# Nanobody design against a Kribbella DUF1902 protein

The target is a DUF1902 domain-containing protein from Kribbella.

Target sequence: MKLKVRVVHYRCQGRDCWYADIDDADDRQPDDPFWFADGCRTQAEAITAACTQLAVLDQAVAAGTHPRRISETQSRTAAA

Starting nanobody (numbered sequentially along the chain): EVQLVESGGGLVQPGRSLTLSCAASGFTFRIVMMGWYRQAPGKQRELVAAIVGSSTNYADSVKGRFTISRDNAKNSIYLQMNSLRPEDTALYYCALSEEEDEDGIIFLLMYWGQGTQVTVSS

Co-folded model of the target and the binder:
């Protein structure tokens, strides 16, 4: 599994904002990534946050662990 | 293929200094981040210091003691580690993020070196 960061610039209420997520480079699910951060104030902040989390996920993948997508984590946590 | 070669690790006494070096080659796209991460036994890999664009970022535990620098002509980064403590003992990794796309969305892949061991012990 090869992980890839996506960083997206957008404007909200006249303000610059950045979004970042981490996904499978070969099986992208843009609405259900492994991790995301939203509302970063600078591009450097978004890249730093994503690369910090990517270090954790890359280590896990190298050890044979498959990252869980947001929907899988929430489903497991929310079980009744 | 991106290659990162770290050097400069070793065994030192507390309070001493070391300089780590990392040379990058084989990248095809613009480098958006270069940095140092570390992993102590039984812990997750954590950021130590990184250069992201024109900004530098440091872990709180190393601020004022460690300094990252970059030589763009050699595509190399350095980590000056002063006032070393036993808790700085770890395998130190050089890392690089390469930008692959320029259509208004940035895609990044991260590459890792093999690591250089730093051991701070009396």
């Amino acid at each position: 599994m090869k992980l890839k960061v996506r960083v997206v610039h957008y404007r909200c209420q006249g303000r610059d904002c950045w979004y970042a997520d981490i996904d499978d480079a070969d099986d992208r699910q843009p609405d259900d990534p492994f991790w995301f951060a939203d509302g970063c104030r600078t591009q450097a902040e978004a890249i730093t946050a994503a690369c910090t989390q990517l270090a954790v996920l890359d280590q896990a993948v190298a050890a044979g662990t498959h990252p869980r997508r947001i929907s899988e984590t929430q489903s497991r946590t929310a079980a009744a | 293929e991106v290659q990162l070669v770290e050097s400069g690790g070793g065994l030192v006494q507390p309070g001493r200094s070391l300089t780590l070096s990392c040379a990058a080659s084989g990248f095809t796209f613009r480098i958006v981040m270069m940095g140092w991460y570390r992993q102590a036994p039984g812990k997750q890999r954590e950021l130590v210091a990184a250069i992201v664009g024109s900004s530098t970022n440091y872990a709180d535990s190393v601020k004022g003691r460690f300094t990252i620098s970059r030589d763009n002509a050699k595509n190399s980064i350095y980590l000056q580690m002063n006032s070393l403590r036993p808790e700085d003992t770890a395998l130190y990794y050089c890392a690089l993020s390469e930008e692959e796309d320029e259509d208004g969305i940035i895609f990044l892949l991260m590459y890792w070196g093999q690591g250089t061991q730093v051991t701070v012990s009396s």

All structures and binding effects described here are computed predictions rather than measurements.

## Trial 1

The swaps are V52->A/F107->M. In the binder, V52 of CDR2 rests on target helix residues A44 and I47, and F107 of CDR3 lies against target strand residues K4 and R6. The pair is predicted to weaken binding and is dropped. M107 keeps both partners, but A52 no longer reaches target I47, so lost hydrophobic packing may contribute.

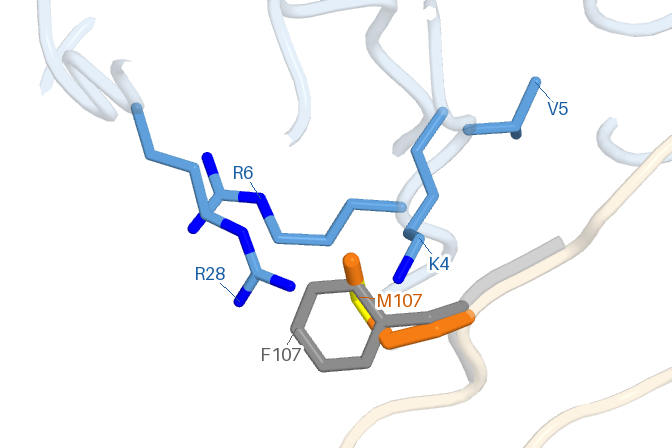
F107->M beside target K4, R6 and R28, with the old side chain gray, the new one orange and target residues blue. In every panel, a dashed line is a polar contact in that particular model; a bond that most other predictions lack is treated as absent in the text.

## Trial 2

M33->F/S97->Y changes two residues facing target C51: M33 in CDR1 sits against it, and S97 in CDR3 grazes it. The complex is predicted to be less stable, so the starting design stays. The variant cannot be placed reliably, though two aromatic rings may crowd this spot.

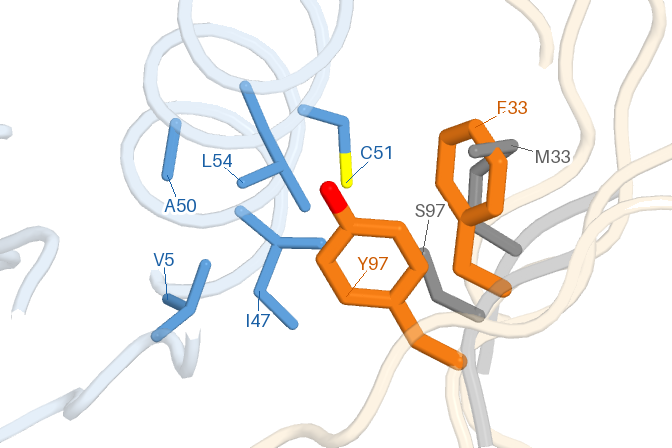
M33->F/S97->Y with target I47, C51 and L54.

## Trial 3

In S55->L/M110->Y, the CDR2 serine only brushes target A44, while the CDR3 methionine covers target C51 and L54. The swaps are predicted to weaken binding greatly. No dependable pose emerges to explain why, although a rigid tyrosine might fit the helix less easily than flexible methionine.

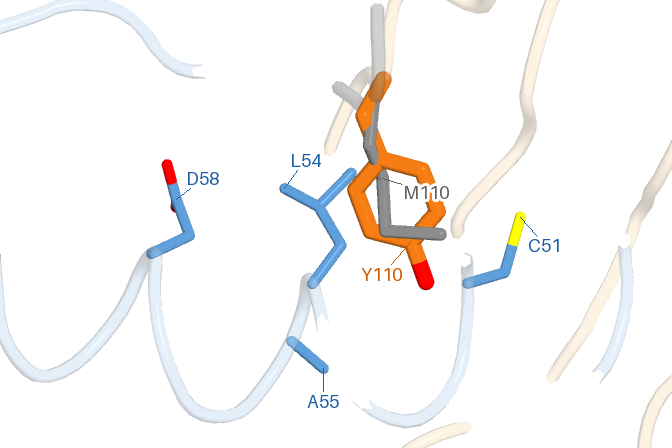
M110->Y near target C51, L54, A55 and D58.

## Trial 4

I106->L/F107->Y alters CDR3, where I106 shares a backbone hydrogen bond with target V7 and F107 contacts target K4 and R6. This is predicted to stabilize the complex, and the variant becomes the best design so far. L106 keeps the backbone bond and adds packing against target V7 and I47, while Y107 adds a hydrogen bond to target R28. Binder V32 and Y37 also gain helix contacts. Either swap could account for the improvement.

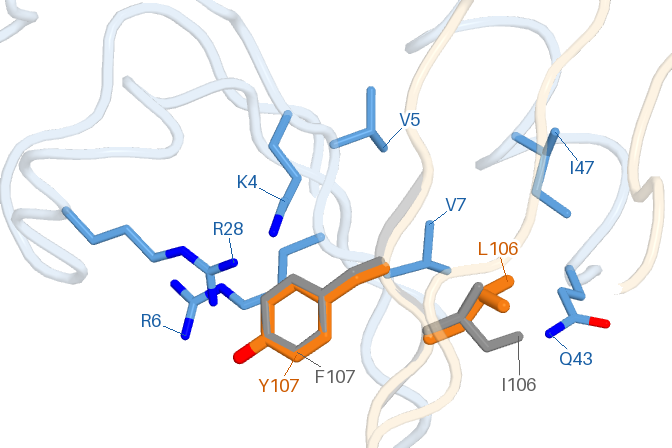
I106->L/F107->Y among target K4, R6, V7, R28 and I47.

## Trial 5

V52->W/I105->Q replaces the valine on target A44 and I47 and a CDR3 isoleucine on target R6. Predicted binding is far weaker than in the best design so far. Despite its size, W52 touches only target A44, and Q105 hardly engages the strand. Both sites probably lose useful nonpolar contact.

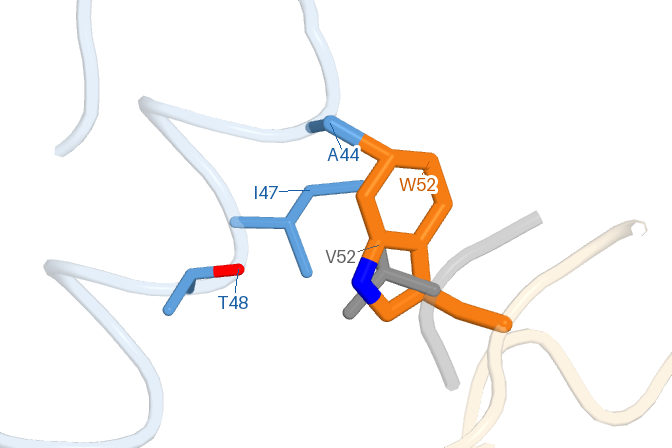
V52->W beside target A44, I47 and T48.

## Trial 6

Next is N57->Y/Y111->W. N57 in CDR2 hydrogen-bonds to target T48, and Y111 in CDR3 skims target K2. Together the swaps are predicted to destabilize the complex. Y57 still touches target T48 but lacks the hydrogen bond, a plausible cost, and W111 finds no lasting partner.

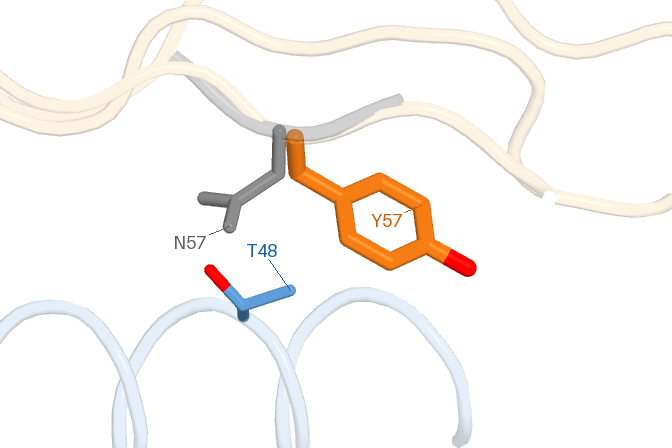
N57->Y next to target T48.

## Trial 7

Y107->R/L108->R/L109->V/Y111->L rewrites much of the CDR3 contact. Y107 touches target K4, R6 and R28, and L108 pairs backbones with target V5 while packing against it and target I47. L109 lies on target K2 and K4, with Y111 grazing the former. A large destabilization is predicted, and the pose is uncertain. The arginines probably put positive charge beside a basic patch and into a hydrophobic site.

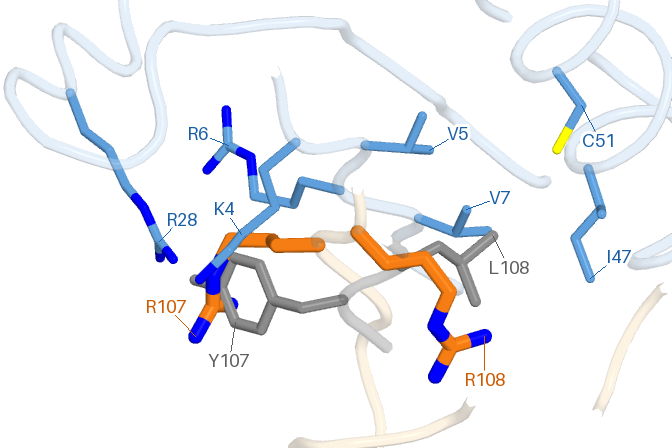
Y107->R/L108->R laid onto the earlier design's pose, with target K4, V5, R6, R28 and I47.

## Trial 8

I105->M/L109->A changes the isoleucine on target R6 and the leucine on target K2 and K4. The pair is predicted to weaken binding. M105 holds its contact, but A109 reaches neither lysine, and binder L106 leaves target I47. Uncovering the lysines may be part of the cost.

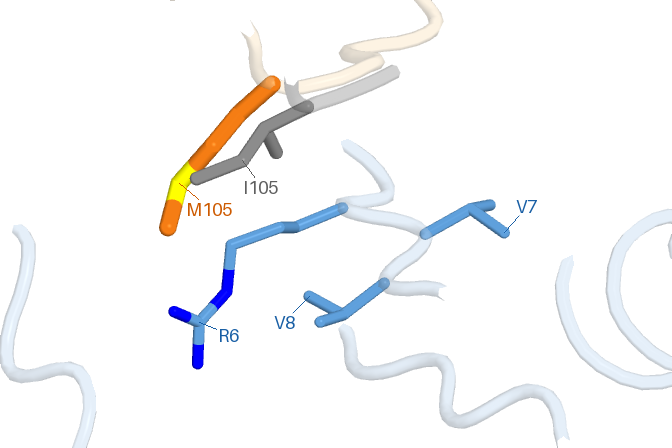
I105->M alongside target R6, V7 and V8.

## Trial 9

T56->I/I105->V combines a CDR2 position lacking steady target contact with the isoleucine on target R6. Binding is predicted to strengthen, and both swaps are carried forward. V105 touches target V8 as well as R6, while I56 stays off the interface. A better fit of valine to the strand is plausible, though an indirect effect of I56 cannot be excluded.

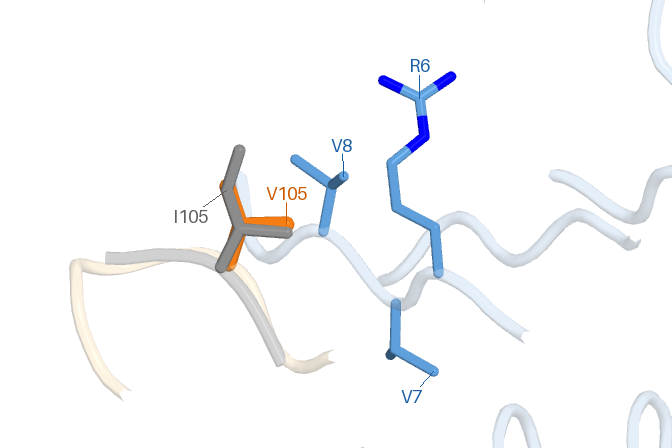
I105->V alongside target R6, V7 and V8.

## Trial 10

The swaps are F29->Y/M33->L/D101->E/L109->D. M33 contacts target C51 and L109 contacts target K2 and K4, whereas F29 in CDR1 and D101 in CDR3 have no steady partners. The set is predicted to stabilize the complex and becomes the best design so far. D109 forms salt bridges with both lysines, while binder E100 gives up its bridge to target K4. L33 stays on target C51, and the other two remain off the interface. Charge pairing is a likely contributor, but is not isolated here.

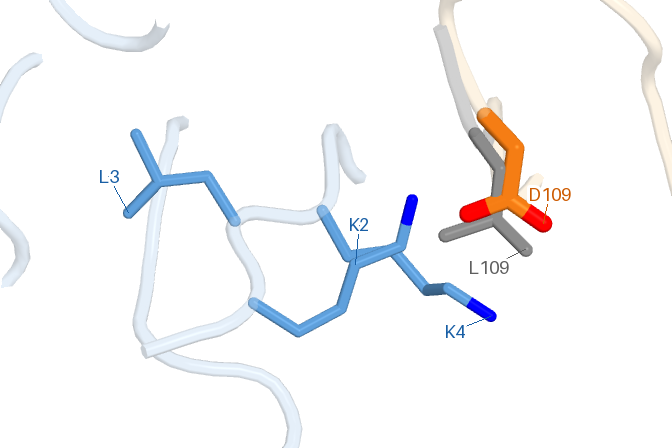
L109->D beside target K2, L3 and K4.

## Trial 11

N57->D/V105->A/D109->F/M110->Q acts across the interface. N57 bonds to target T48, V105 touches target R6 and V8, D109 bridges the target lysines, and M110 covers target C51 and L54. Weaker binding is predicted. Q110 gains a hydrogen bond to the backbone of target C51, but this apparently cannot offset losing the salt bridges, the bond to target T48 and the contact with target V8.

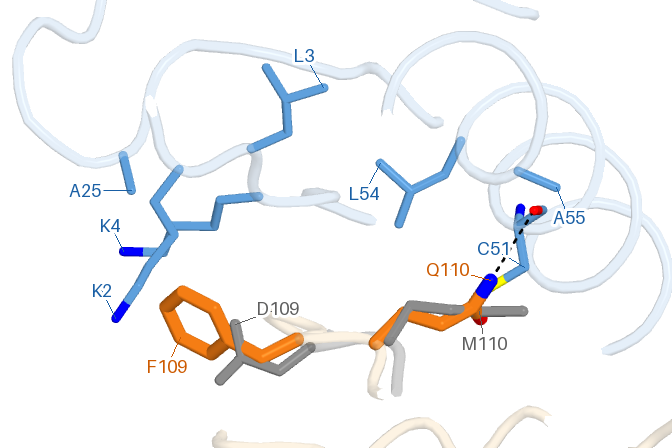
D109->F/M110->Q with target K2, K4, C51 and L54.

## Trial 12

L33->M/S97->F returns to target C51, which L33 presses against and S97 lightly touches. The pair is predicted to destabilize the complex severely. M33 keeps the contact and F97 packs against target C51 and L54, yet framework residues Y37 and Q39 lose their hydrogen bonds to target T52 and Q59. Added bulk may shift the binder on the helix.

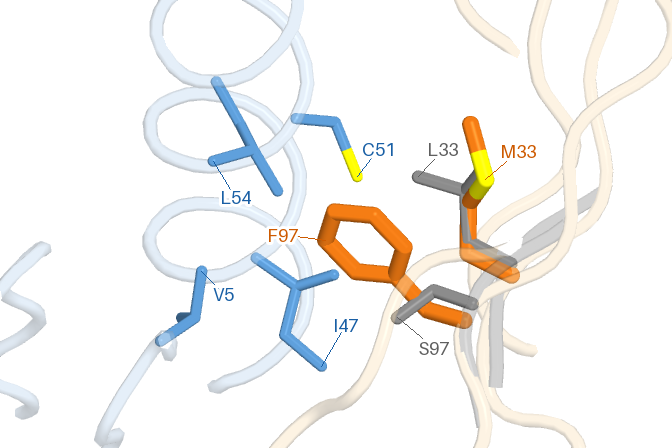
L33->M/S97->F near target V5, I47, C51 and L54.

## Trial 13

L33->F/Y107->F changes the leucine on target C51 and the tyrosine that, in the best design so far, rests on target K4 and R6. Binding is predicted to weaken sharply. F33 adds contact with target I47 and F107 with target R28, but framework Y37 and R45 lose hydrogen bonds to target T52 and A55. The ring at 33 may disturb how the framework sits.

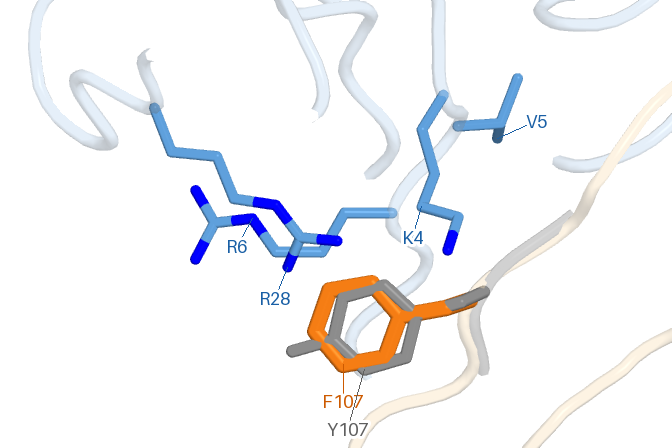
Y107->F beside target K4, R6 and R28.

## Trial 14

L33->F/V52->I enlarges the side chains on target C51 and on target A44 and I47. The predicted destabilization is large. I52 keeps valine's partners, F33 again reaches target I47, and the same framework hydrogen bonds disappear as in trial 13. The repetition points toward F33, although it is never tested alone.

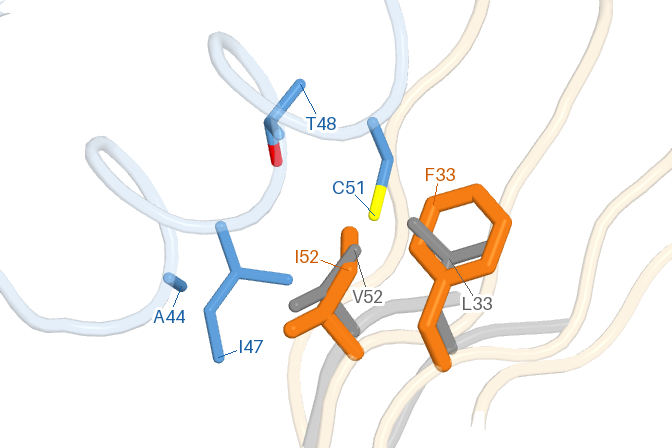
L33->F/V52->I with target A44, I47, T48 and C51.

## Trial 15

S97->M/V105->Y/L106->A/Y107->R lies wholly in CDR3. S97 grazes target C51, V105 and Y107 line the target strand, and L106 bonds to the backbone of target V7 and now touches target Q43. These swaps are predicted to weaken binding greatly. M97 reaches target V5 and C51, Y105 keeps its partners, and A106 retains only the backbone bond. R107 sits near target R28, and binder D109 loses its bridge to target K2. Charge repulsion, lost packing and crowding could all contribute.

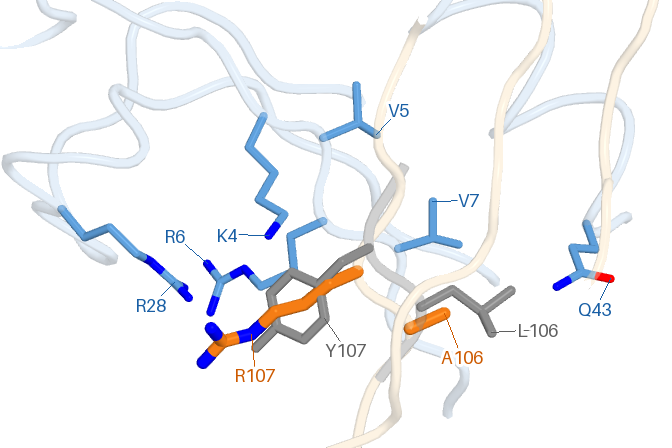
L106->A/Y107->R among target K4, R6, V7, R28 and Q43.

## Trial 16

In V32->I/E101->D/D109->N/M110->N, V32 of CDR1 touches target I47, E101 has no steady partner, D109 bridges the target lysines, and M110 covers target C51 and L54. Predicted stability is about unchanged, and the swaps are not kept. I32 holds its contact, N109 hydrogen-bonds to target K4, and N110 retains target L54. New packing by binder L33 and L106 may help make up for the missing salt bridges.

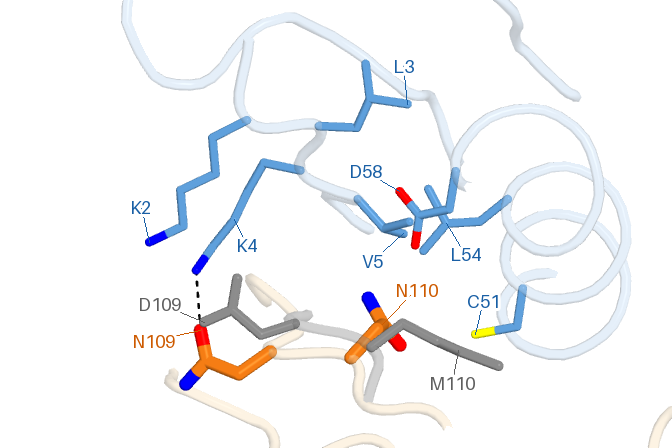
D109->N/M110->N near target K2, K4, C51 and L54.

## Trial 17

V32->I/V52->I/S55->D/D103->E changes both valines on target I47, the serine grazing target A44, and a CDR3 aspartate without steady contact. Binding is predicted to stay much the same, so the best design so far stands. I32 stays on target I47, I52 extends to target T48 and D55 rests on target A44, while binder Y37 and N57 each lose an interaction. Gains and losses seem to cancel, and the tolerance of I52 adds to the case against F33 in trial 14.

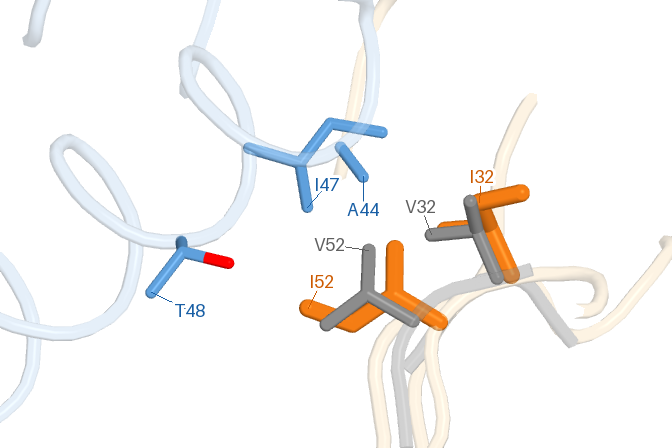
V32->I/V52->I beside target A44, I47 and T48.

## Trial 18

Y29->K/S97->A/E99->A/E102->Y involves CDR1 and CDR3 residues of which only S97 makes even light contact, with target C51. The set is predicted to leave stability essentially unchanged and is not adopted. A97 still just grazes the cysteine and the others remain off the interface, which probably explains the tolerance.

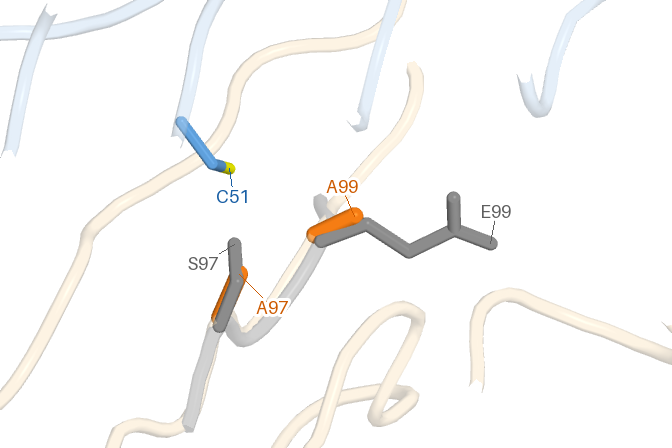
S97->A/E99->A with target C51.

## Final design

The best design overall comes from trial 10 and carries F29->Y/M33->L/T56->I/D101->E/I105->V/I106->L/F107->Y/L109->D. It is predicted to bind far more strongly than the start, with a confidently modelled interface.

Final sequence: EVQLVESGGGLVQPGRSLTLSCAASGFTYRIVLMGWYRQAPGKQRELVAAIVGSSINYADSVKGRFTISRDNAKNSIYLQMNSLRPEDTALYYCALSEEEEEDGVLYLDMYWGQGTQVTVSS

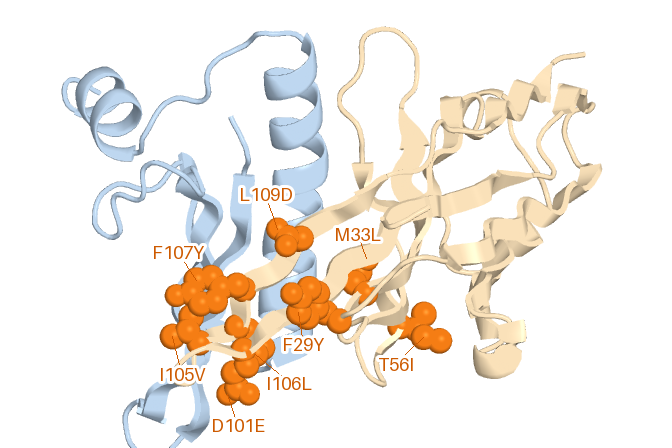
The whole final complex, with the target pale blue, the binder pale orange and side chains that differ from the start as orange spheres.

## What this target wants

The predictions favor a CDR3 that pairs with the target strand, through backbone bonds from binder L106 and L108 to target V7 and V5. Because swaps come in groups, side-chain preferences are inferences. The favored pattern is valine at 105, leucines at 106 and 108, tyrosine at 107 against target K4 and R6, and aspartate at 109 bridging target K2 and K4. Binder M110 covers target C51 and L54, although a variant with asparagine at both 109 and 110 fares about as well.

Against the target helix, the predictions favor medium aliphatic side chains: valine or isoleucine at binder 32 and 52, and leucine at 33, with a small serine or alanine at 97. Binder N57, Y37, R45, W112 and Q39 supply hydrogen bonds to target T48, T52, A55, D58 and Q59, respectively.

The predictions disfavor phenylalanine at binder 33, large residues at 97, tryptophan at 52, tyrosine at 110 and arginine at 107 or 108. Near target C51 especially, extra bulk can add local contacts while the complex as a whole is predicted to lose stability.